Mutating a two-helix minibinder against a DUF4157 domain-containing protein

Target, a DUF4157 domain-containing protein from Fulvivirgaceae, possibly one domain of it: MIPFQIATNKKLFGQYDGFSFFVFIFYWKGCKQKDEIINHELIHFYQQLEMLFIFHWLLYLLFYGIARLKGKDHMTAYYTIPFEKEAYAFEKDMQYTMHRKFFAWLRFV
Starting binder, a minibinder of 63 residues: DELVKVLEVQFLMFKIIYKLLGGNPKLTKIITKIHIIYIIMTIKSYEQNRKQYKKYLKKKKKQ

Predicted structure:
Amino acid sequence: MIPFQIATNKKLFGQYDGFSFFVFIFYWKGCKQKDEIINHELIHFYQQLEMLFIFHWLLYLLFYGIARLKGKDHMTAYYTIPFEKEAYAFEKDMQYTMHRKFFAWLRFV
Amino acid sequence: DELVKVLEVQFLMFKIIYKLLGGNPKLTKIITKIHIIYIIMTIKSYEQNRKQYKKYLKKKKKQ
Repeated sequence: MIPFQIATNKKLFGQYDGFSFFVFIFYWKGCKQKDEIINHELIHFYQQLEMLFIFHWLLYLLFYGIARLKGKDHMTAYYTIPFEKEAYAFEKDMQYTMHRKFFAWLRFV
Repeated sequence: DELVKVLEVQFLMFKIIYKLLGGNPKLTKIITKIHIIYIIMTIKSYEQNRKQYKKYLKKKKKQ
């Protein structure tokens, strides 16, 4: 079943509970809200899928970089990325990706 | 249909990539194989979602 869910023994990159990469979702076994973290990363999978993964990654860095150039700290820059805004807005809706609209993240720009 | 819209945008993105290859035959062959795999992966993902959503709606209706 795509994407494949992989449980990890340690937090991703030392600090994150979840990570989405190609057809894989990684989540830390010790997380408290496993279903929400998996769904959050599943939203990122569909964002990446519609944009060939590479274009999503480039835009992600671009949005982050713009926020940092405007003087925002790391966490503020992170939470203002449109992809993260969409994911946080719908991470509790377990049916969201089943009816997610084409390029839904644009509404958060 | 969202699948068709996504495939159309992906095709436009691949057209940009093909143009950047400058007609290089080795790179074009590699990217074409990736494009085919990508189409299959996209169709599989969206068909899986459609099946799951239909199951969800059937369960909700029977409650």

The binder lays two helices on the target. Helix 1 runs from target residues F102 and F103 past L49 and L52 to F55, a largely greasy path with the acidic E50 beside it. Just ahead of that helix, binder residue E2 sits at the basic K101. Helix 2 covers target residues F45, Y46 and L49, with M1, I2, V23 and F53 nearby, and its far end reaches T97, M98 and Q95. Polar binder side chains add hydrogen bonds: Q10 to the backbone of L49, Q48 to the backbone of I2, and N49 to Y46 and the backbone of T97.

Everything here is computed: the structures are models, and each verdict comes from an interface score given by a structure predictor, not from a laboratory measurement. Each mutant carries two replacements, so a verdict belongs to the pair. Each is compared with the parent, the best design so far.

1. The first mutant carries I17K in helix 1 and K44L in helix 2. It is far inferior by the score, and the parent stays. In the parent, I17 rests on target F55, while K44 only grazes I2. The model no longer places the mutant reliably, so its new contacts cannot be read. A likely factor is the charge that lysine brings to a greasy spot.

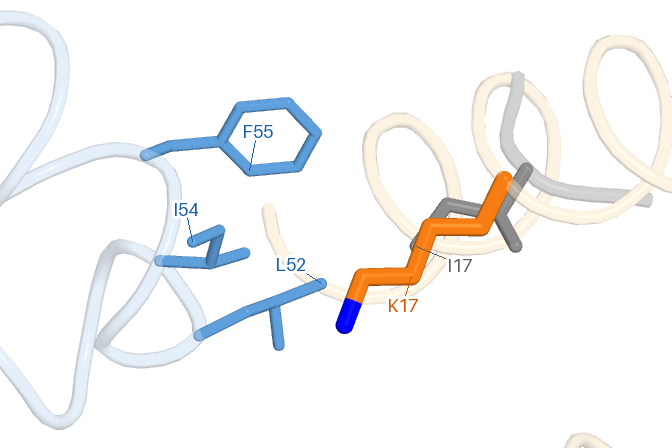
I17K beside target residues L52, I54 and F55, with the old side chain in gray, the new one in orange and the target in blue. Each close-up shows one of several predicted models, with close polar atoms joined by dashes; the text counts only contacts that most of the models share.

2. Next come M13Y, in the middle of helix 1, and Y53G, near the end of helix 2. Predicted affinity stays about the same, and the parent is kept. M13 lies among target M51, L52, F55 and F103; Y13 keeps all but F103, perhaps because tyrosine is also large and partly greasy. Y53 covers M98, which G53 merely brushes, while N49 gains contact with T97.

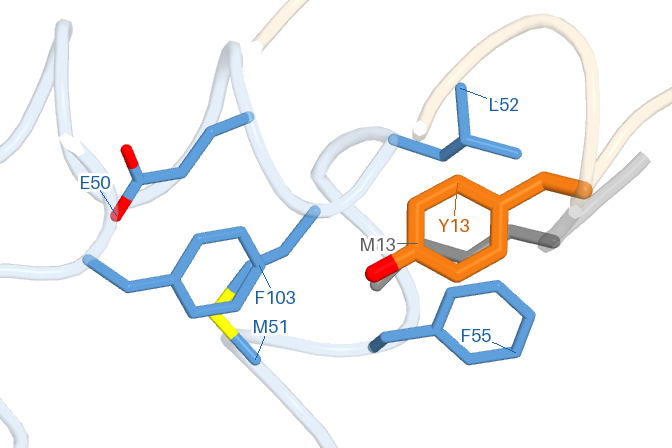
M13Y with target residues E50, M51, L52, F55 and F103.

3. This mutant has Y53E and Y56F, both late in helix 2. The score barely moves, so the parent remains. E53 loses most of the contact Y53 had with target M98, whereas F56 still sits on Q95 as Y56 did. The aromatic ring survives at 56 without its hydroxyl, which suggests that the hydroxyl matters little here.

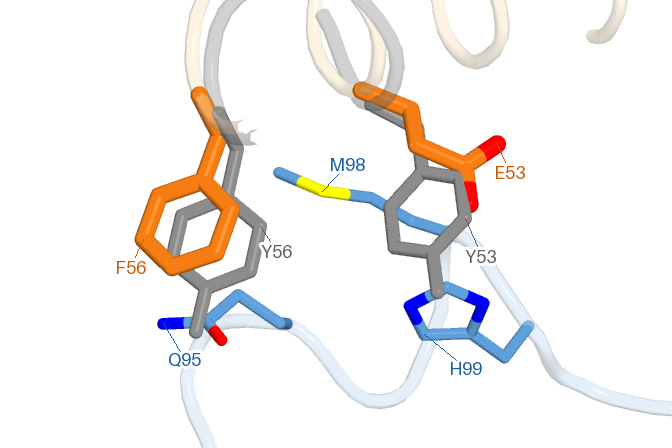
Y53E and Y56F with target residues Q95, M98 and H99.

4. V9F in helix 1 is combined with Y46W in helix 2. The mutant is inferior by the score and is not carried forward. F9 still covers target F102 and F103, as V9 does, but W46 keeps only Y46 and gives up L49. Elsewhere I17 loses F55 and M41 loses L49. The bulkier aromatics may shift the helices slightly, though neither can be blamed alone.

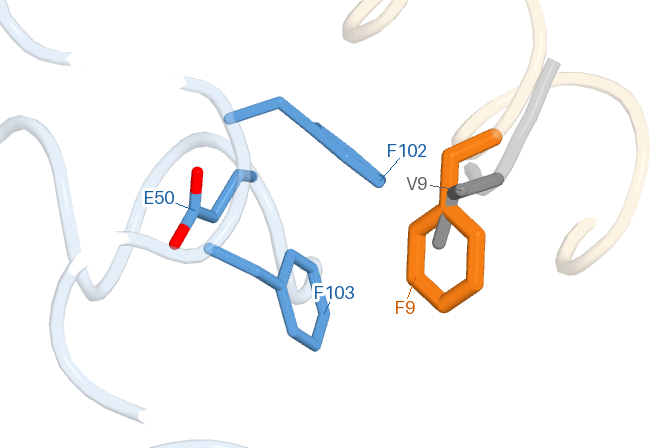
V9F with target residues E50, F102 and F103.

5. Here Q10N in helix 1 is paired with Y38K in helix 2. Predicted affinity decreases sharply, and the parent stands. Q10 hydrogen-bonds to the backbone of target L49 and rests on L52; Y38 bonds to the backbone of Q48, L49 and L52 and lies over L49, L52 and F53. The mutant has no dependable placement. Lysine's charge suits the greasy part of this surface poorly, which may contribute.

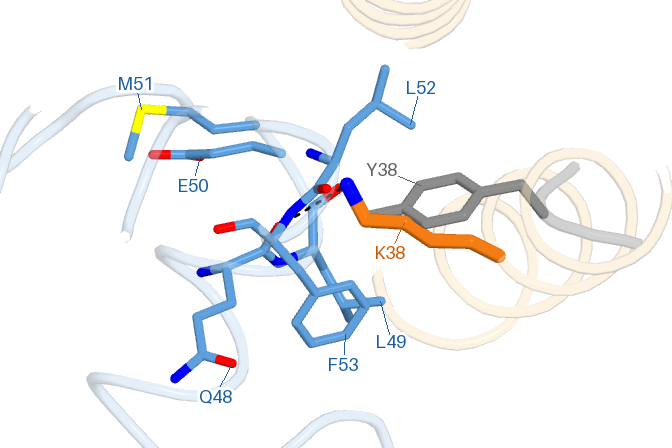
Y38K with target residues Q48, L49, E50, M51, L52 and F53.

6. The replacements are K5R, near the start of helix 1, and N49F, in helix 2. The mutant is far inferior by the score, so the parent is unchanged. K5 lies on target F102. N49 bonds to Y46 and the backbone of T97, and touches Y46 and M98. The modelled binding position becomes unreliable; phenylalanine cannot make the side-chain hydrogen bonds of asparagine, a plausible part of the cause.

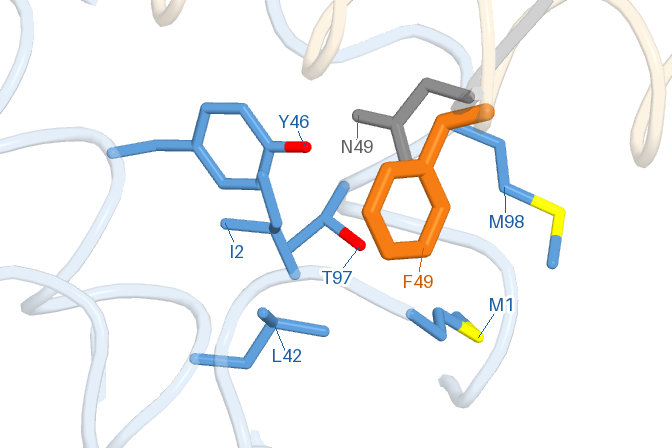
N49F with target residues M1, I2, L42, Y46, T97 and M98.

7. Y38T and S45V both fall in helix 2. This mutant is superior by the score and becomes the new parent. T38 gives up the hydrogen bonds and broad contacts of Y38, leaving only a light touch on target L52. S45 had offered just a backbone hydrogen bond to Y46, while V45 nestles among I2, F45, Y46 and L49. A greasy side chain suits those neighbors, so V45 may account for the gain, but the pair is not separated.

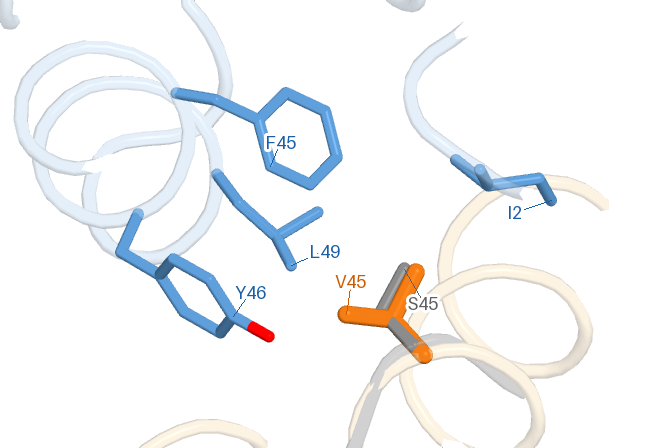
S45V with target residues I2, F45, Y46 and L49.

8. V6F in helix 1 joins Q48M in helix 2. Predicted affinity decreases, and the parent carrying T38 and V45 is retained. F6 reaches target F102 and F103 as well as E50, which V6 already touched, yet K5 and V9 both lose F102. M48 has no lasting contact, and the hydrogen bond from Q48 to the backbone of I2 is gone, since methionine's side chain cannot replace it.

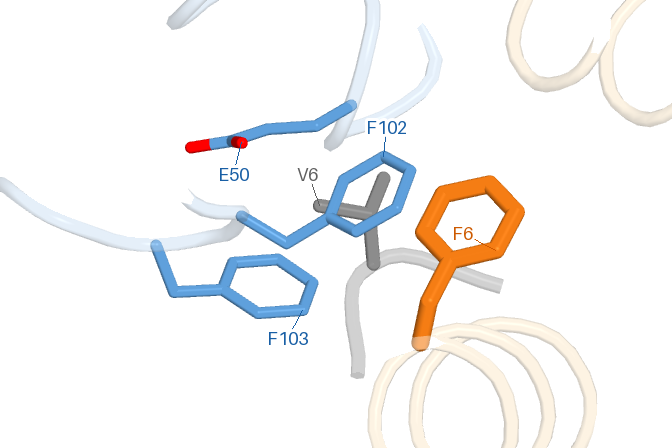
V6F with target residues E50, F102 and F103, the old binder laid onto the new pose.

9. F14L in helix 1 comes with Y53R in helix 2. The result is nearly level with the parent, which stays in place. Both F14 and L14 only skim target L52. R53 keeps Y53's contact with M98 and adds a hydrogen bond to that residue's backbone, but M13 loses L52. One greasy side chain stands in for another at 14, which fits the small effect.

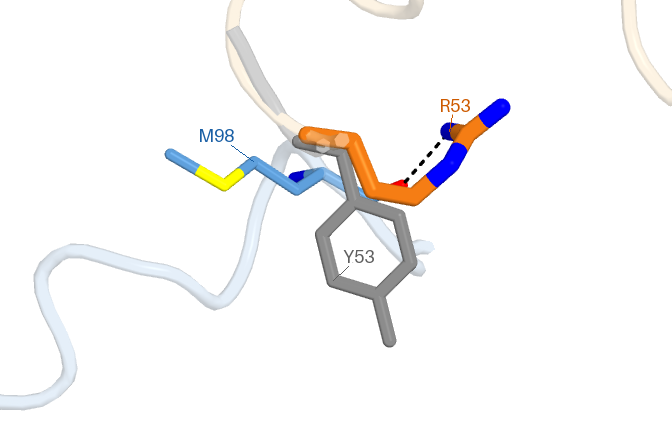
Y53R with target residue M98.

10. Q10M and I17V are both in helix 1. By the score this mutant is far inferior, and it is dropped. M10 still lies on target L52 and now L49, but the hydrogen bond from Q10 to the L49 backbone disappears, as methionine's side chain is a poor partner for one. V17 stays on F55. That lost bond may contribute, but the contacts do not explain so large a fall.

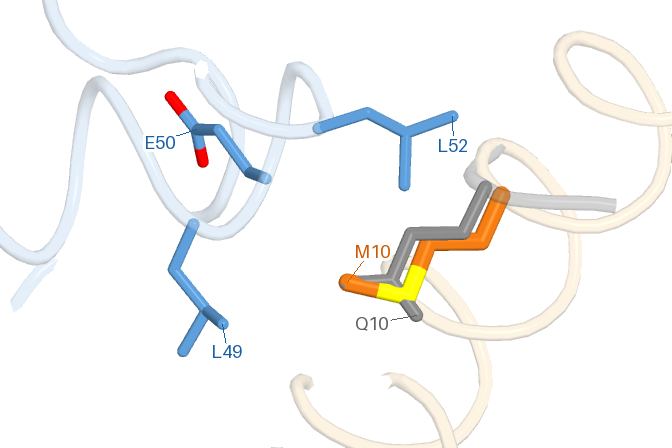
Q10M with target residues L49, E50 and L52.

11. At the start of the binder, E2Q is joined by V6S in helix 1. Predicted affinity decreases, leaving the parent as it was. In this parent E2 forms a salt bridge with target K101; Q2 remains against K101 and keeps the hydrogen bond to the F102 backbone, but without a charge it cannot make the salt bridge. S6 also loses most of V6's contact with E50. Either change could contribute.

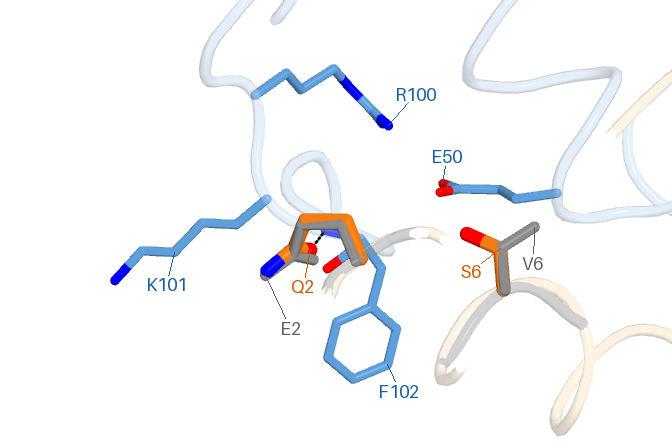
E2Q and V6S with target residues E50, R100, K101 and F102.

12. Q10D in helix 1 is tested together with Y56R in helix 2. The mutant is inferior by the score, and the parent persists. D10 still rests on target L52 but drops the hydrogen bond to the backbone of L49. R56 holds Q95 and adds M98, so the visible loss is at 10. Aspartate is shorter than glutamine and negatively charged, which may suit this spot less well.

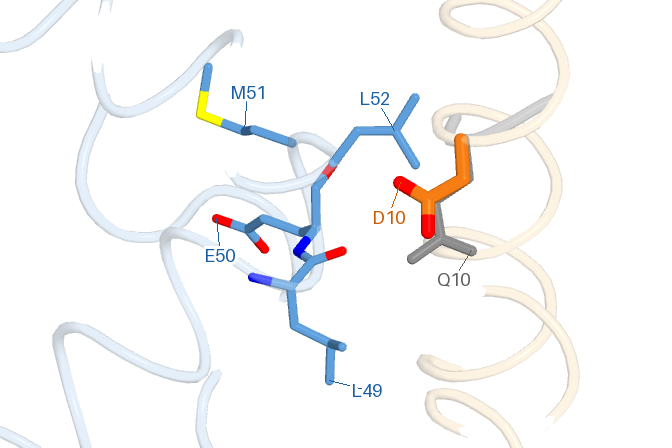
Q10D with target residues L49, E50, M51 and L52.

13. Helix 2 receives both M41E and Y53K. There is next to no change in predicted affinity, and the parent is kept. M41 lies against target V23 and F53, while E41 merely grazes I2. K53 stays on M98, as Y53 does, though N49 loses its contact there. The contacts do not explain why losing M41's greasy cover costs so little.

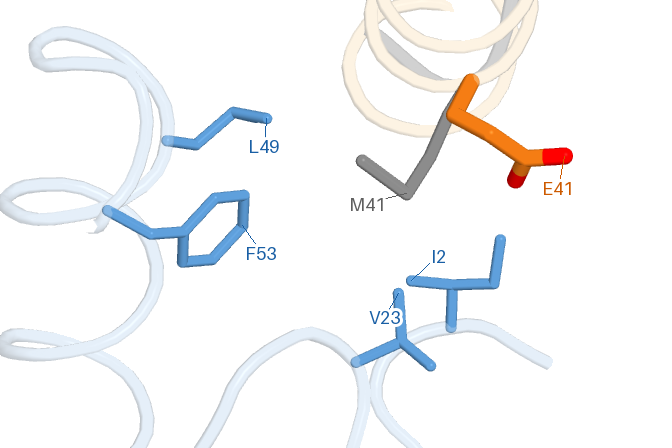
M41E with target residues I2, V23, L49 and F53.

14. I17K appears again, now with Y53F in helix 2. The mutant is far inferior by the score, so the parent holds. This time the binder can be placed, and K17 only skims target L52, I54 and F55, where I17 sits firmly on F55. F53 keeps M98. Since several other replacements at 53 change little, the charged K17 is the likelier cause.

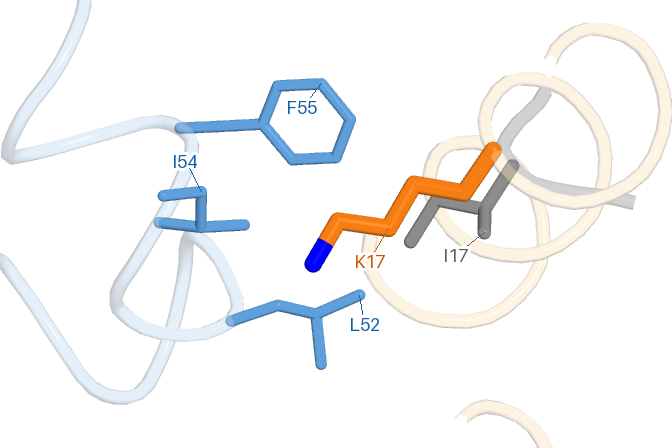
I17K, here combined with Y53F, with target residues L52, I54 and F55.

15. M41S and Q52N are both in helix 2. Predicted affinity falls, and the parent is not replaced. S41 finds no lasting contact where M41 covers target V23 and F53, and N52 stays on M98 as Q52 does. Q48 also loses its hydrogen bond to the backbone of I2. Serine is too small to fill methionine's place, but E41 lost the same contacts at little cost, so the cause stays open.

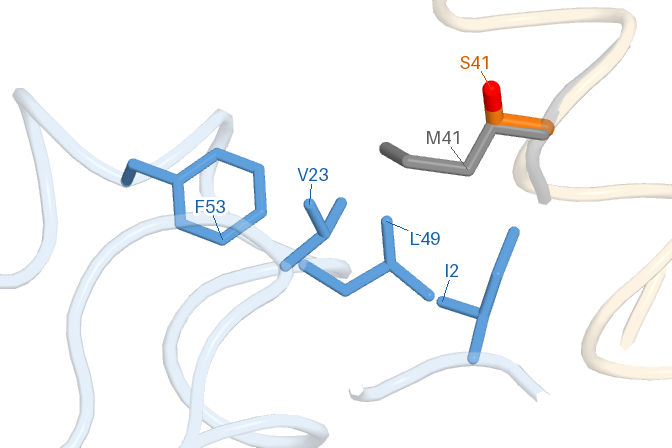
M41S with target residues I2, V23, L49 and F53.

16. Helix 1 takes K5P and E8I, near its start. The mutant is superior by the score and becomes the parent. P5 lies on target F102 just as K5 did, and neither E8 nor I8 makes a lasting contact with the target. The contacts therefore do not explain the gain; an effect within the binder itself is possible.

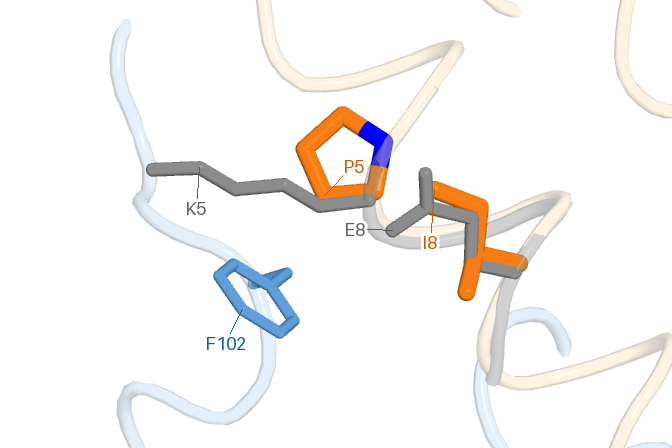
K5P and E8I with target residue F102.

17. E2D, just before helix 1, is paired with Q10N within it. This mutant is inferior by the score, and the parent with P5 and I8 stays. D2 still touches target K101 and F102 and bonds to the F102 backbone, but the salt bridge to K101 is lost, perhaps because aspartate is shorter. N10 retains Q10's hydrogen bond to the L49 backbone and its contact with L52.

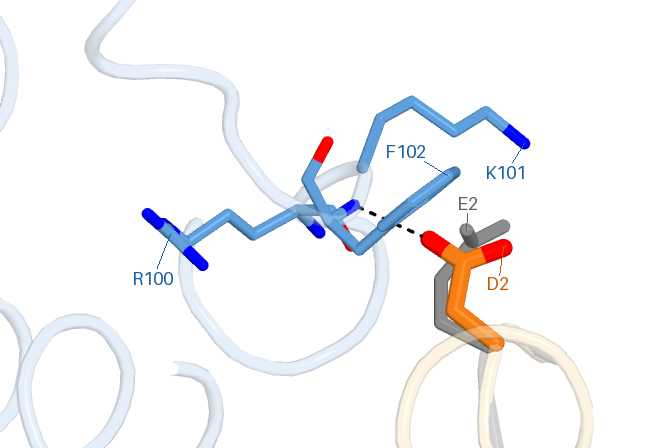
E2D with target residues R100, K101 and F102.

18. I17L in helix 1 accompanies M41I in helix 2. The score is essentially unchanged, so the parent remains. L17 covers target F55 as I17 does. I41 keeps V23, trades F53 for F22 and L49, and so stays in greasy surroundings. Swapping similar greasy side chains plausibly explains the small effect.

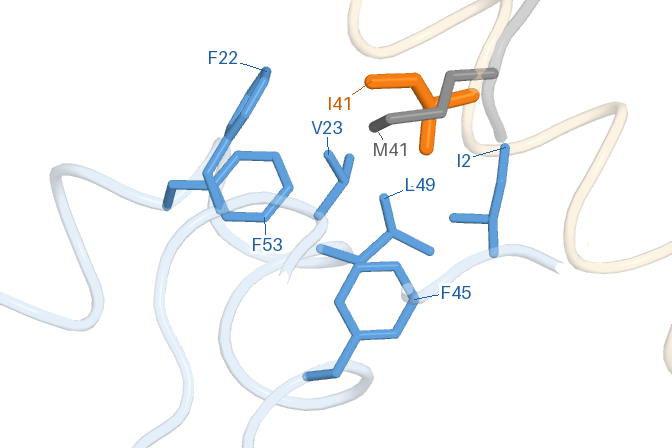
M41I with target residues I2, F22, V23, F45, L49 and F53.

The best design is therefore the parent left standing, the start with K5P, E8I, Y38T and S45V. It is far superior to the start by the score, and its modelled interface is confident.

Final binder: DELVPVLIVQFLMFKIIYKLLGGNPKLTKIITKIHIITIIMTIKVYEQNRKQYKKYLKKKKKQ

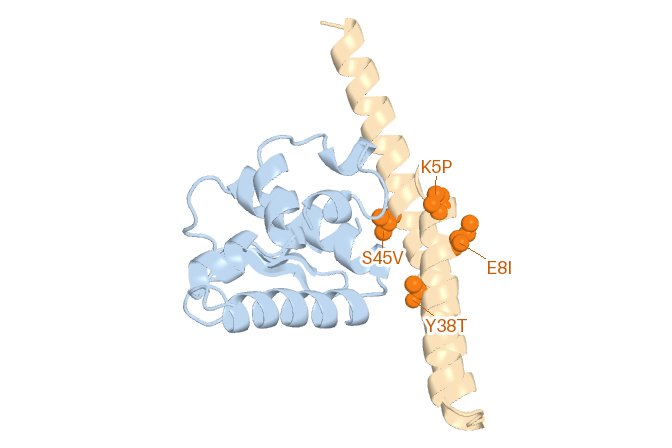
The whole final complex, with the target in pale blue, the binder in pale orange and the side chains that differ from the start as orange spheres.

The predictions favor a binder that matches greasy with greasy and keeps a few well-placed polar contacts. At 17, against target F55, isoleucine or leucine serves, and lysine is the clearest thing to avoid; valine failed only alongside Q10M, so its own effect is unknown. At 45, valine suits the pocket of I2, F45, Y46 and L49, although it arrived with Y38T. Position 38 does not need tyrosine's many contacts, but lysine there is a risk.

At 2, glutamate is favored for its salt bridge with K101: glutamine and aspartate both lose it, each in an inferior pair. Glutamine at 10 is the safest choice, since asparagine, aspartate and methionine all appear in inferior pairs, though never alone. Similar caution favors keeping V6, Q48 and N49. Proline at 5 and isoleucine at 8 are favored together, for reasons the contacts do not show.

Other places are forgiving. Position 53, over M98, accepts glycine, glutamate, arginine or lysine with little change, and 13 and 14 tolerate another large greasy or aromatic side chain. Position 41 remains unsettled: isoleucine and glutamate pass, while serine falls in an inferior pair.